# Designing a minibinder against an Actinomycetes VOC domain protein

The target is a VOC domain-containing protein from Actinomycetes.

Target sequence: MAYTQIYVNLPVADLEVSKQVYTAMGGTINPQFTDDTSAQVVLSEAIAVQQMTPEQFATFTERPVARGAIEAINALAAGSREEVDRFADAALAAGATEPRPAQDLGWLYNRAIDDPDGHSWELLAYDPSAMGSDPTSGQD

Starting binder sequence: GLRRAIELLEEGDAAEAIDLLERIWDEIARDLNPESWVLLRNLFKMAEGQLRRYLNGEISYEKAKARLERIINNIEDYLKRIDEEDNNQ

A model of the two together, with the target as the first chain:
Amino acid sequence: MAYTQIYVNLPVADLEVSKQVYTAMGGTINPQFTDDTSAQVVLSEAIAVQQMTPEQFATFTERPVARGAIEAINALAAGSREEVDRFADAALAAGATEPRPAQDLGWLYNRAIDDPDGHSWELLAYDPSAMGSDPTSGQD
Amino acid sequence: GLRRAIELLEEGDAAEAIDLLERIWDEIARDLNPESWVLLRNLFKMAEGQLRRYLNGEISYEKAKARLERIINNIEDYLKRIDEEDNNQ
């Protein structure tokens, strides 16, 4: 296995608003890597989002920072469709937006969430038992 | 060495403290695993960020010192933890 962790670095205009959205989306703030210029939101043991003010983010690159356009769409697999709905609805209540209708293929359920800065996420639940079930186990 | 950055701030040499932090980073970075590299780089950048804000007149000396001390403690705690993990599995 070549990689074990992902750290997604994102410029955000308002750290407190962004922290609220990502916490609503299931994240936990790590205070050791958080101050008024940066916040680390831990989504799982292997997944963290480091949010930074635009000024702090700019210290990492001399290249222009993308604004007002979709640069990346990140996907997070949750444990169930109920968990996807809970996190997505909470994120919306905290200030996120939902740019498209949910997709429900039975074996895959996903919802798209944009944070207040336009960073795009898909929250998805994968159920392989619904896709390739033994015909005798419920398929007719 | 990391505590020397706090002493430099106390002596009125915040720009030199930033330079010291970058020199220490250059010394330790070669031996870090990738996860530690990313996390510690963020902490060093946060410390330098507070020193830059002080130099720009955006925060007081008292705030800059308190925040720098907290961040340096976090760096030291992180370094201690990865040293223990490397020894203990």

All structures and effects on binding described here are predicted by computer rather than measured.

## The target-facing side of binder helix 3

Carrying Met46→Trp, the binder is predicted to interact more weakly with the target than the starting design does. Met46, on helix 3, nestles against target Phe33, Thr34, Asp35 and Ser38, where a loop runs into a strand. The tryptophan variant cannot be placed reliably, so its contacts are unknown. A rigid indole may be unable to follow a surface that a flexible methionine fits.

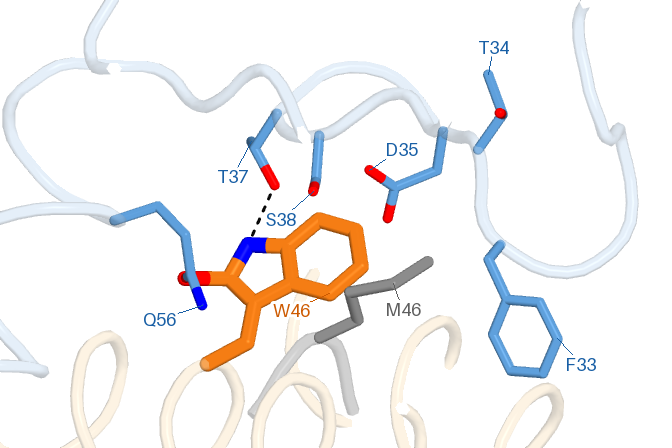
Met46→Trp is shown near target Phe33, Thr34, Asp35 and Ser38, with the old side chain in gray, the new one in orange and target residues in blue. These views use one predicted model apiece and draw its polar contacts as dashes; the description keeps to bonds found in a majority of the models.

Predicted binding with Val38→Leu holds about steady. Both side chains rest against Tyr7, on a strand of the target, and the extra carbon finds no new partner. With no clear gain, the starting design remains the current lead.

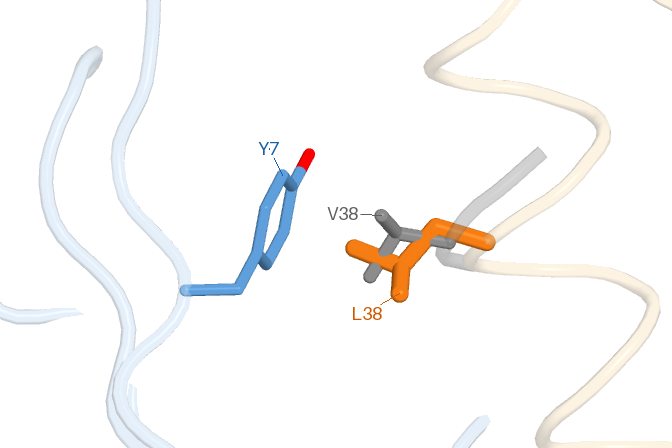
Val38→Leu is shown beside target Tyr7.

For this binder, Glu35→Trp is expected to hinder binding. Glu35 lies against target Tyr7 and hydrogen-bonds to it. Tryptophan could in principle stack with a tyrosine, but the model settles on no dependable arrangement for this variant. Either the missing carboxylate or the added bulk could be responsible.

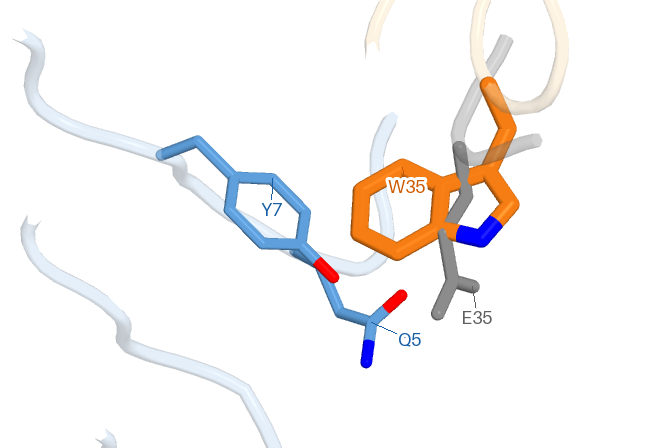
Glu35→Trp is shown with target Gln5 and Tyr7.

With Met46→Asn, the binder forms a weaker modelled interaction than the current lead, and its position on the target is uncertain. Asparagine is shorter and more polar than methionine, so it probably cannot reproduce the packing along target Phe33 to Asp35. A smaller residue has now lost ground here as well as a larger one, suggesting that both shape and nonpolar character matter.

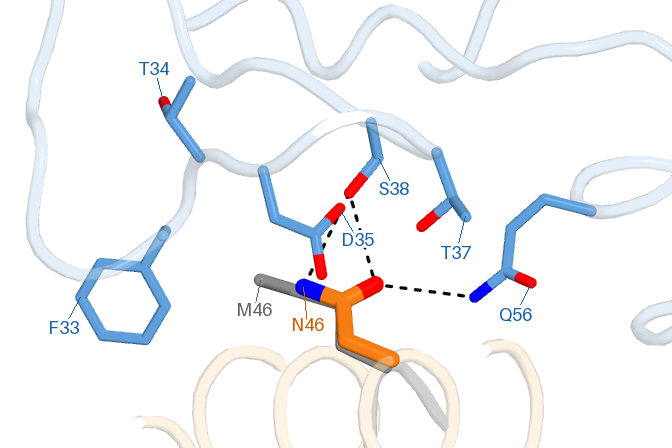
Met46→Asn is shown near target Phe33, Thr34, Asp35 and Ser38.

Computed binding with Leu39→Phe worsens. Binder Leu39 touches the rings of target Tyr7 and Phe33, whereas the variant yields no trustworthy complex. Aromatic neighbors do not necessarily call for another aromatic residue, and a phenyl ring may simply be too broad for the space.

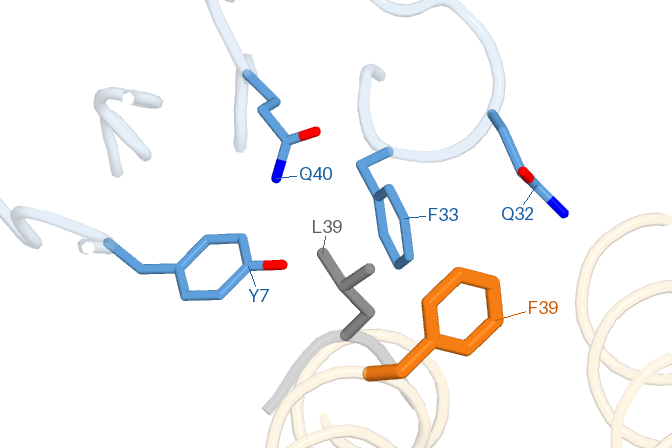
Leu39→Phe is shown among target Tyr7, Gln32, Phe33 and Gln40.

The mutation Lys45→Tyr hinders predicted binding. Binder Lys45 hydrogen-bonds through its backbone to target Gln56, bonds to the backbone of target Thr59 and lies along target Phe60. Lysine suits such mixed surroundings because it has a flexible hydrocarbon stem and a polar tip. A stiffer tyrosine may not fill both roles, although the variant's placement is too uncertain to tell.

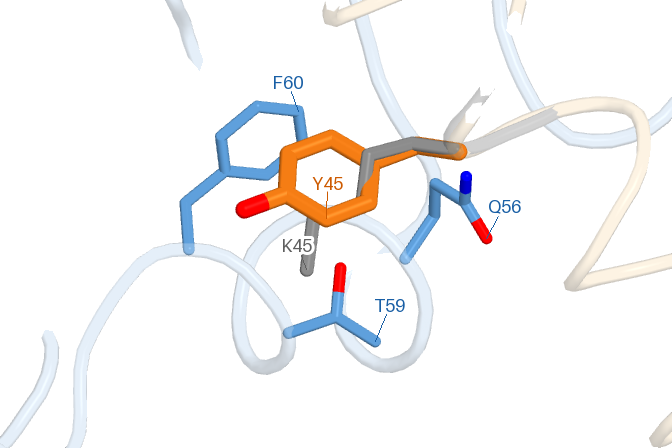
Lys45→Tyr is overlaid on the earlier design's pose, beside target Gln56, Thr59 and Phe60.

## Around target Gln32, Phe33 and Tyr7

Carrying Asn74→Thr, the binder roughly matches the current lead in predicted affinity. Asn74, on helix 4, sits against target Gln32, with hydrogen bonds involving the backbone of each residue. Threonine keeps the touch but loses the bonds at little apparent cost, a reminder that a modelled hydrogen bond need not be indispensable. The mutation is not kept.

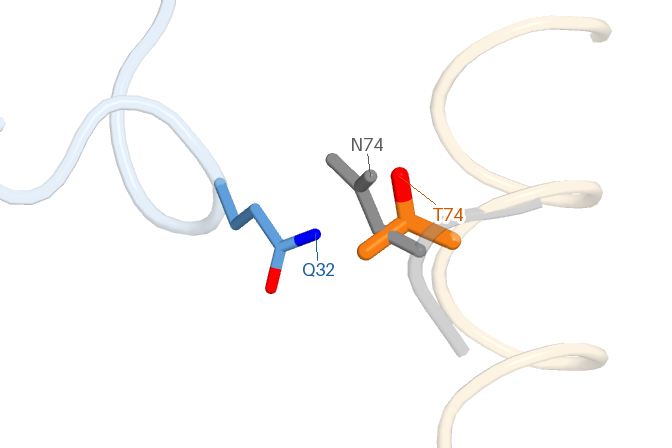
Asn74→Thr is shown next to target Gln32.

Binding with Leu39→Gln is predicted to improve. Glutamine keeps the contact with target Phe33, gives up the one with Tyr7 and adds a hydrogen bond to target Gln40. The site thus appears partly polar: the side chain's methylene groups can meet an aromatic ring while its amide pairs with another amide, which neither leucine nor phenylalanine can do. This variant becomes the current lead.

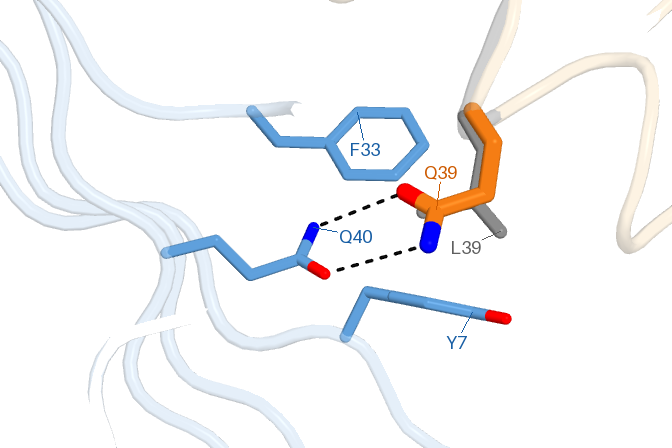
Leu39→Gln is shown with target Tyr7, Phe33 and Gln40.

For the binder that now contains Gln39, Val38→Leu hinders modelled binding. Leucine again contacts target Tyr7, as valine does. Elsewhere, binder Arg41 reaches target Phe60 and binder Asn74 recovers its backbone hydrogen bond to target Gln32, so the contacts do not explain the decline. The same mutation was about neutral beside Leu39, which suggests that its effect depends on its neighbor. Val38 stays.

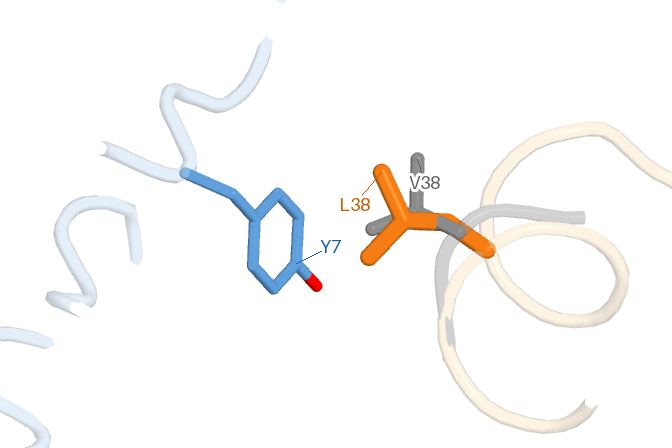
Val38→Leu is shown against target Tyr7.

## Binder helix 3 from position 42 to position 52

With Arg52→Lys, the computed interaction is about as strong as that of the current lead. Binder Arg52 only grazes target Gln56 and Thr59, and lysine makes no lasting contact, as befits a peripheral position. The Arg41 and Asn74 contacts seen in the previous variant appear again, and binder Arg53 meets target Thr37, all without evident benefit. The current lead is unchanged.

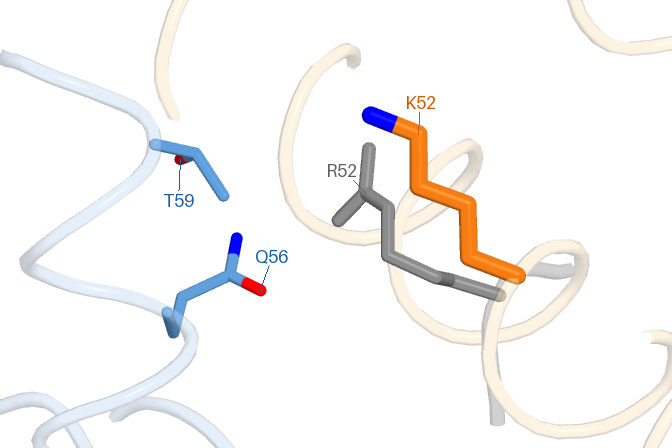
Arg52→Lys is shown near target Gln56 and Thr59.

Predicted binding with Gly49→Met improves. Having no side chain, binder Gly49 scarcely reaches target Gln56. Methionine extends to Thr37 in the target's loop and to Glu55 and Gln56 in its helix, plausibly filling space that was empty. Binder Arg41, Arg53 and Asn74 also gain contacts, but the same gains accompanied the neutral Arg52→Lys, so the methionine's own packing is the likelier cause. Met49 joins Gln39 in the current lead.

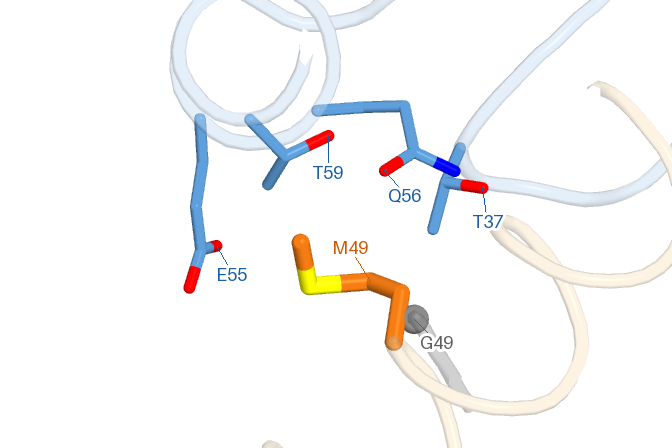
Gly49→Met is shown with target Thr37, Glu55, Gln56 and Thr59.

For this binder, Met46→Glu is predicted to hinder binding severely. No reliable bound structure emerges to compare with methionine's fit against target Phe33, Thr34, Asp35 and Ser38. Glutamate would put a negative charge near Asp35, in a place where it may have to shed water, and those penalties could account for so large a loss.

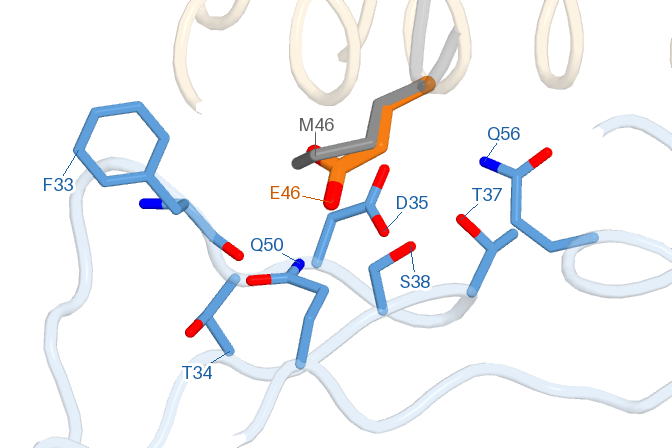
Met46→Glu is overlaid on the earlier design's pose, near target Phe33, Thr34, Asp35 and Ser38.

Carrying Asn42→Tyr, the binder forms a stronger predicted interaction than the current lead. Asn42 touches only target Gln50. Tyrosine spreads across target Asn9, Gln50, Met52 and Phe60 and hydrogen-bonds to Asn9, while binder Gln39 now also meets target Tyr7. There seems to be room here for a ring that covers nonpolar surface and carries a hydroxyl toward a polar partner. Tyr42 is carried forward with Gln39 and Met49.

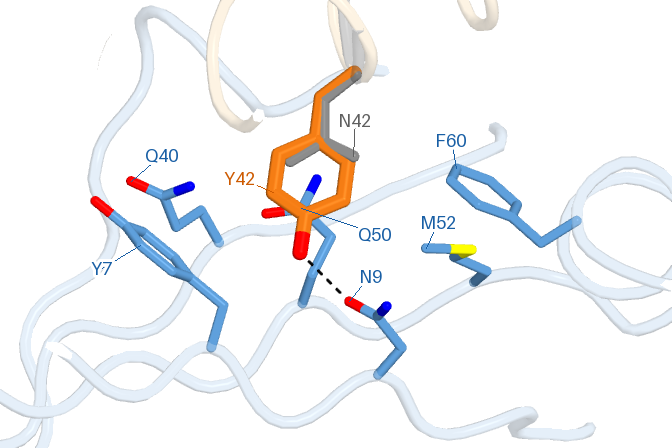
Asn42→Tyr is shown among target Asn9, Gln50, Met52 and Phe60.

Modelled binding with Met46→Asn worsens in this background too, and this time the contacts can be read. Asparagine stays against target Asp35 and hydrogen-bonds to target Ser38 and Gln56, but no longer reaches Phe33 or Thr34. Binder Lys45 also loses its backbone bond to Gln56. The new polar contacts apparently do not repay these losses, and Met46 is retained.

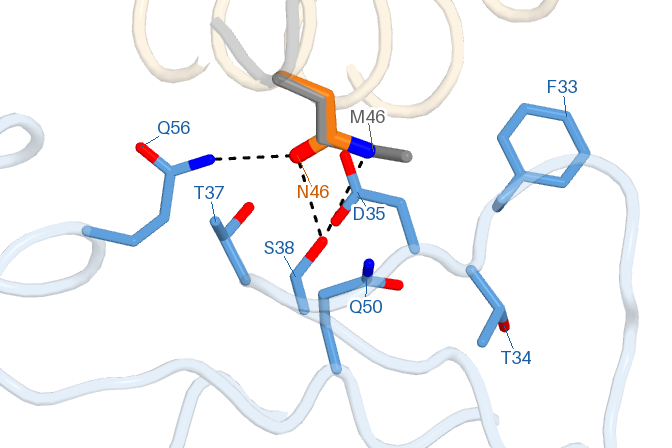
Met46→Asn is shown with target Phe33, Thr34, Asp35, Ser38 and Gln56.

## The target loop from Pro31 to Thr37 and the strand beyond it

The mutation Asn74→His is expected to hinder binding. Histidine remains against target Gln32 but lacks asparagine's hydrogen bonds. Threonine lost those bonds with little effect in the starting design, so their absence is an incomplete explanation. The larger ring may fit less well, or the bonds may matter more in the current lead.

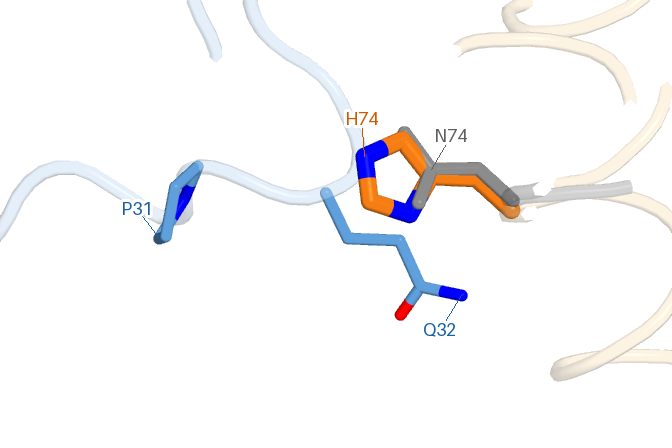
Asn74→His is shown beside target Pro31 and Gln32.

With Gln39→Ile, the predicted interaction is far weaker than that of the current lead. Isoleucine still touches target Tyr7 and Phe33 but cannot hydrogen-bond to target Gln40, and binder Asn74 loses its backbone bond to target Gln32. Together with the results for leucine and phenylalanine, this suggests that nonpolar contact alone serves position 39 less well than an amide does. Isoleucine's branching close to the backbone may add to the cost.

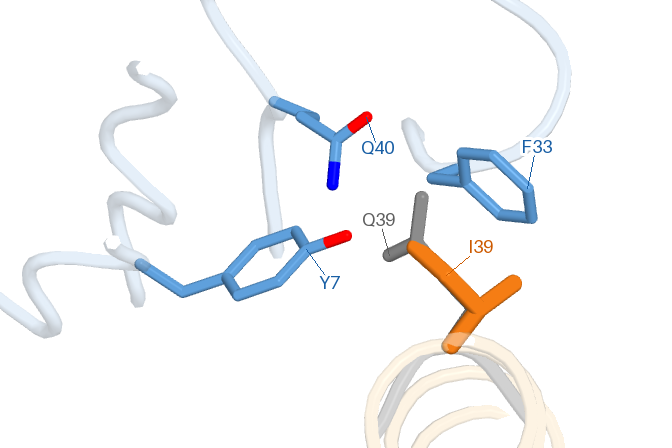
Gln39→Ile is shown with target Tyr7, Phe33 and Gln40.

Computed binding with Gln50→Phe worsens sharply. Binder Gln50 hydrogen-bonds to target Asp35 and Asp36, whereas phenylalanine lies against these residues and Thr37 with no donor to offer. Binder Arg53 also leaves target Asp36 and Thr37 for a salt bridge with target Glu55, while binder Lys63 pairs with Asp36. Covering carboxylates with a nonpolar ring probably costs more than the rearranged salt bridges return, and the mutation is dropped.

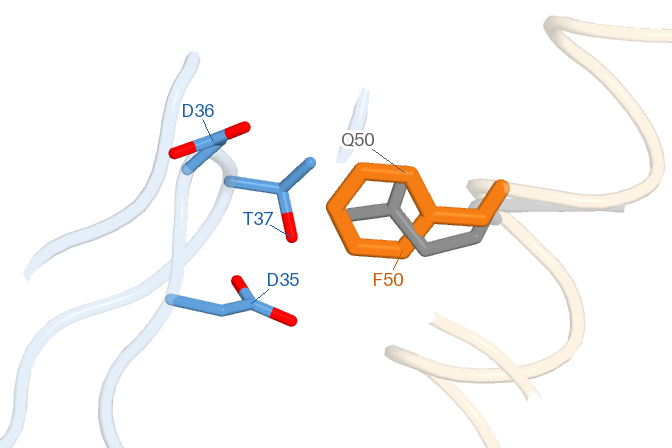
Gln50→Phe is shown against target Asp35, Asp36 and Thr37.

## The interface as a whole

The best design carries Leu39→Gln/Asn42→Tyr/Gly49→Met. It is predicted to bind far better than the starting design, and its interface is modelled with confidence.

Final binder sequence: GLRRAIELLEEGDAAEAIDLLERIWDEIARDLNPESWVQLRYLFKMAEMQLRRYLNGEISYEKAKARLERIINNIEDYLKRIDEEDNNQ

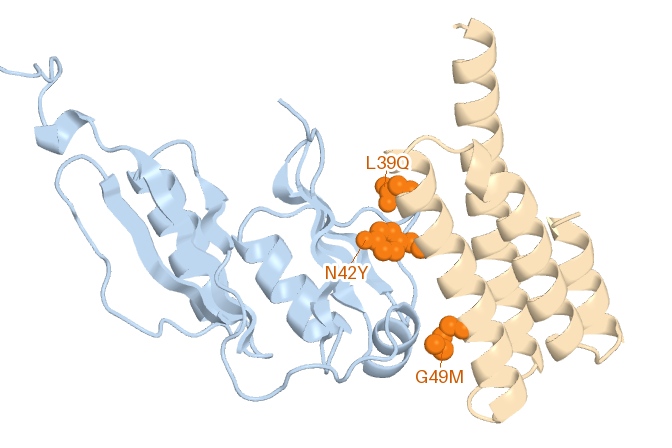
The final complex is shown with the target in pale blue, the binder in pale orange and the side chains from Leu39→Gln/Asn42→Tyr/Gly49→Met as orange spheres.

The predictions favor an interface carried by binder helix 3, with each side chain matched to its local surroundings. Position 39 does best with glutamine, which touches target Tyr7 and Phe33 while bonding to Gln40. Position 42 benefits from a tyrosine that spans target Asn9, Gln50, Met52 and Phe60. Flexible, nonpolar methionines suit position 46, against the target's loop, and position 49, between that loop and the target's helix. Lysine is preferred to tyrosine at 45, and position 50 appears to need a hydrogen-bond donor for target Asp35 and Asp36.

Around this core, the predictions support keeping binder Val38 and Asn74, while position 52 accepts either arginine or lysine. In the final model, binder Arg53 and Arg67 form salt bridges with target Asp36, binder Leu43 and Tyr78 meet target Phe33, and binder Arg70 and Arg81 hydrogen-bond to the target's loop, although none of these positions was mutated.

The predictions disfavor the aromatic replacements tried at binder positions 35, 39, 45, 46 and 50, along with histidine at 74 and asparagine at 46. Above all, they argue against placing a negative charge at 46, or trading the hydrogen-bonding glutamines at 39 and 50 for purely nonpolar side chains.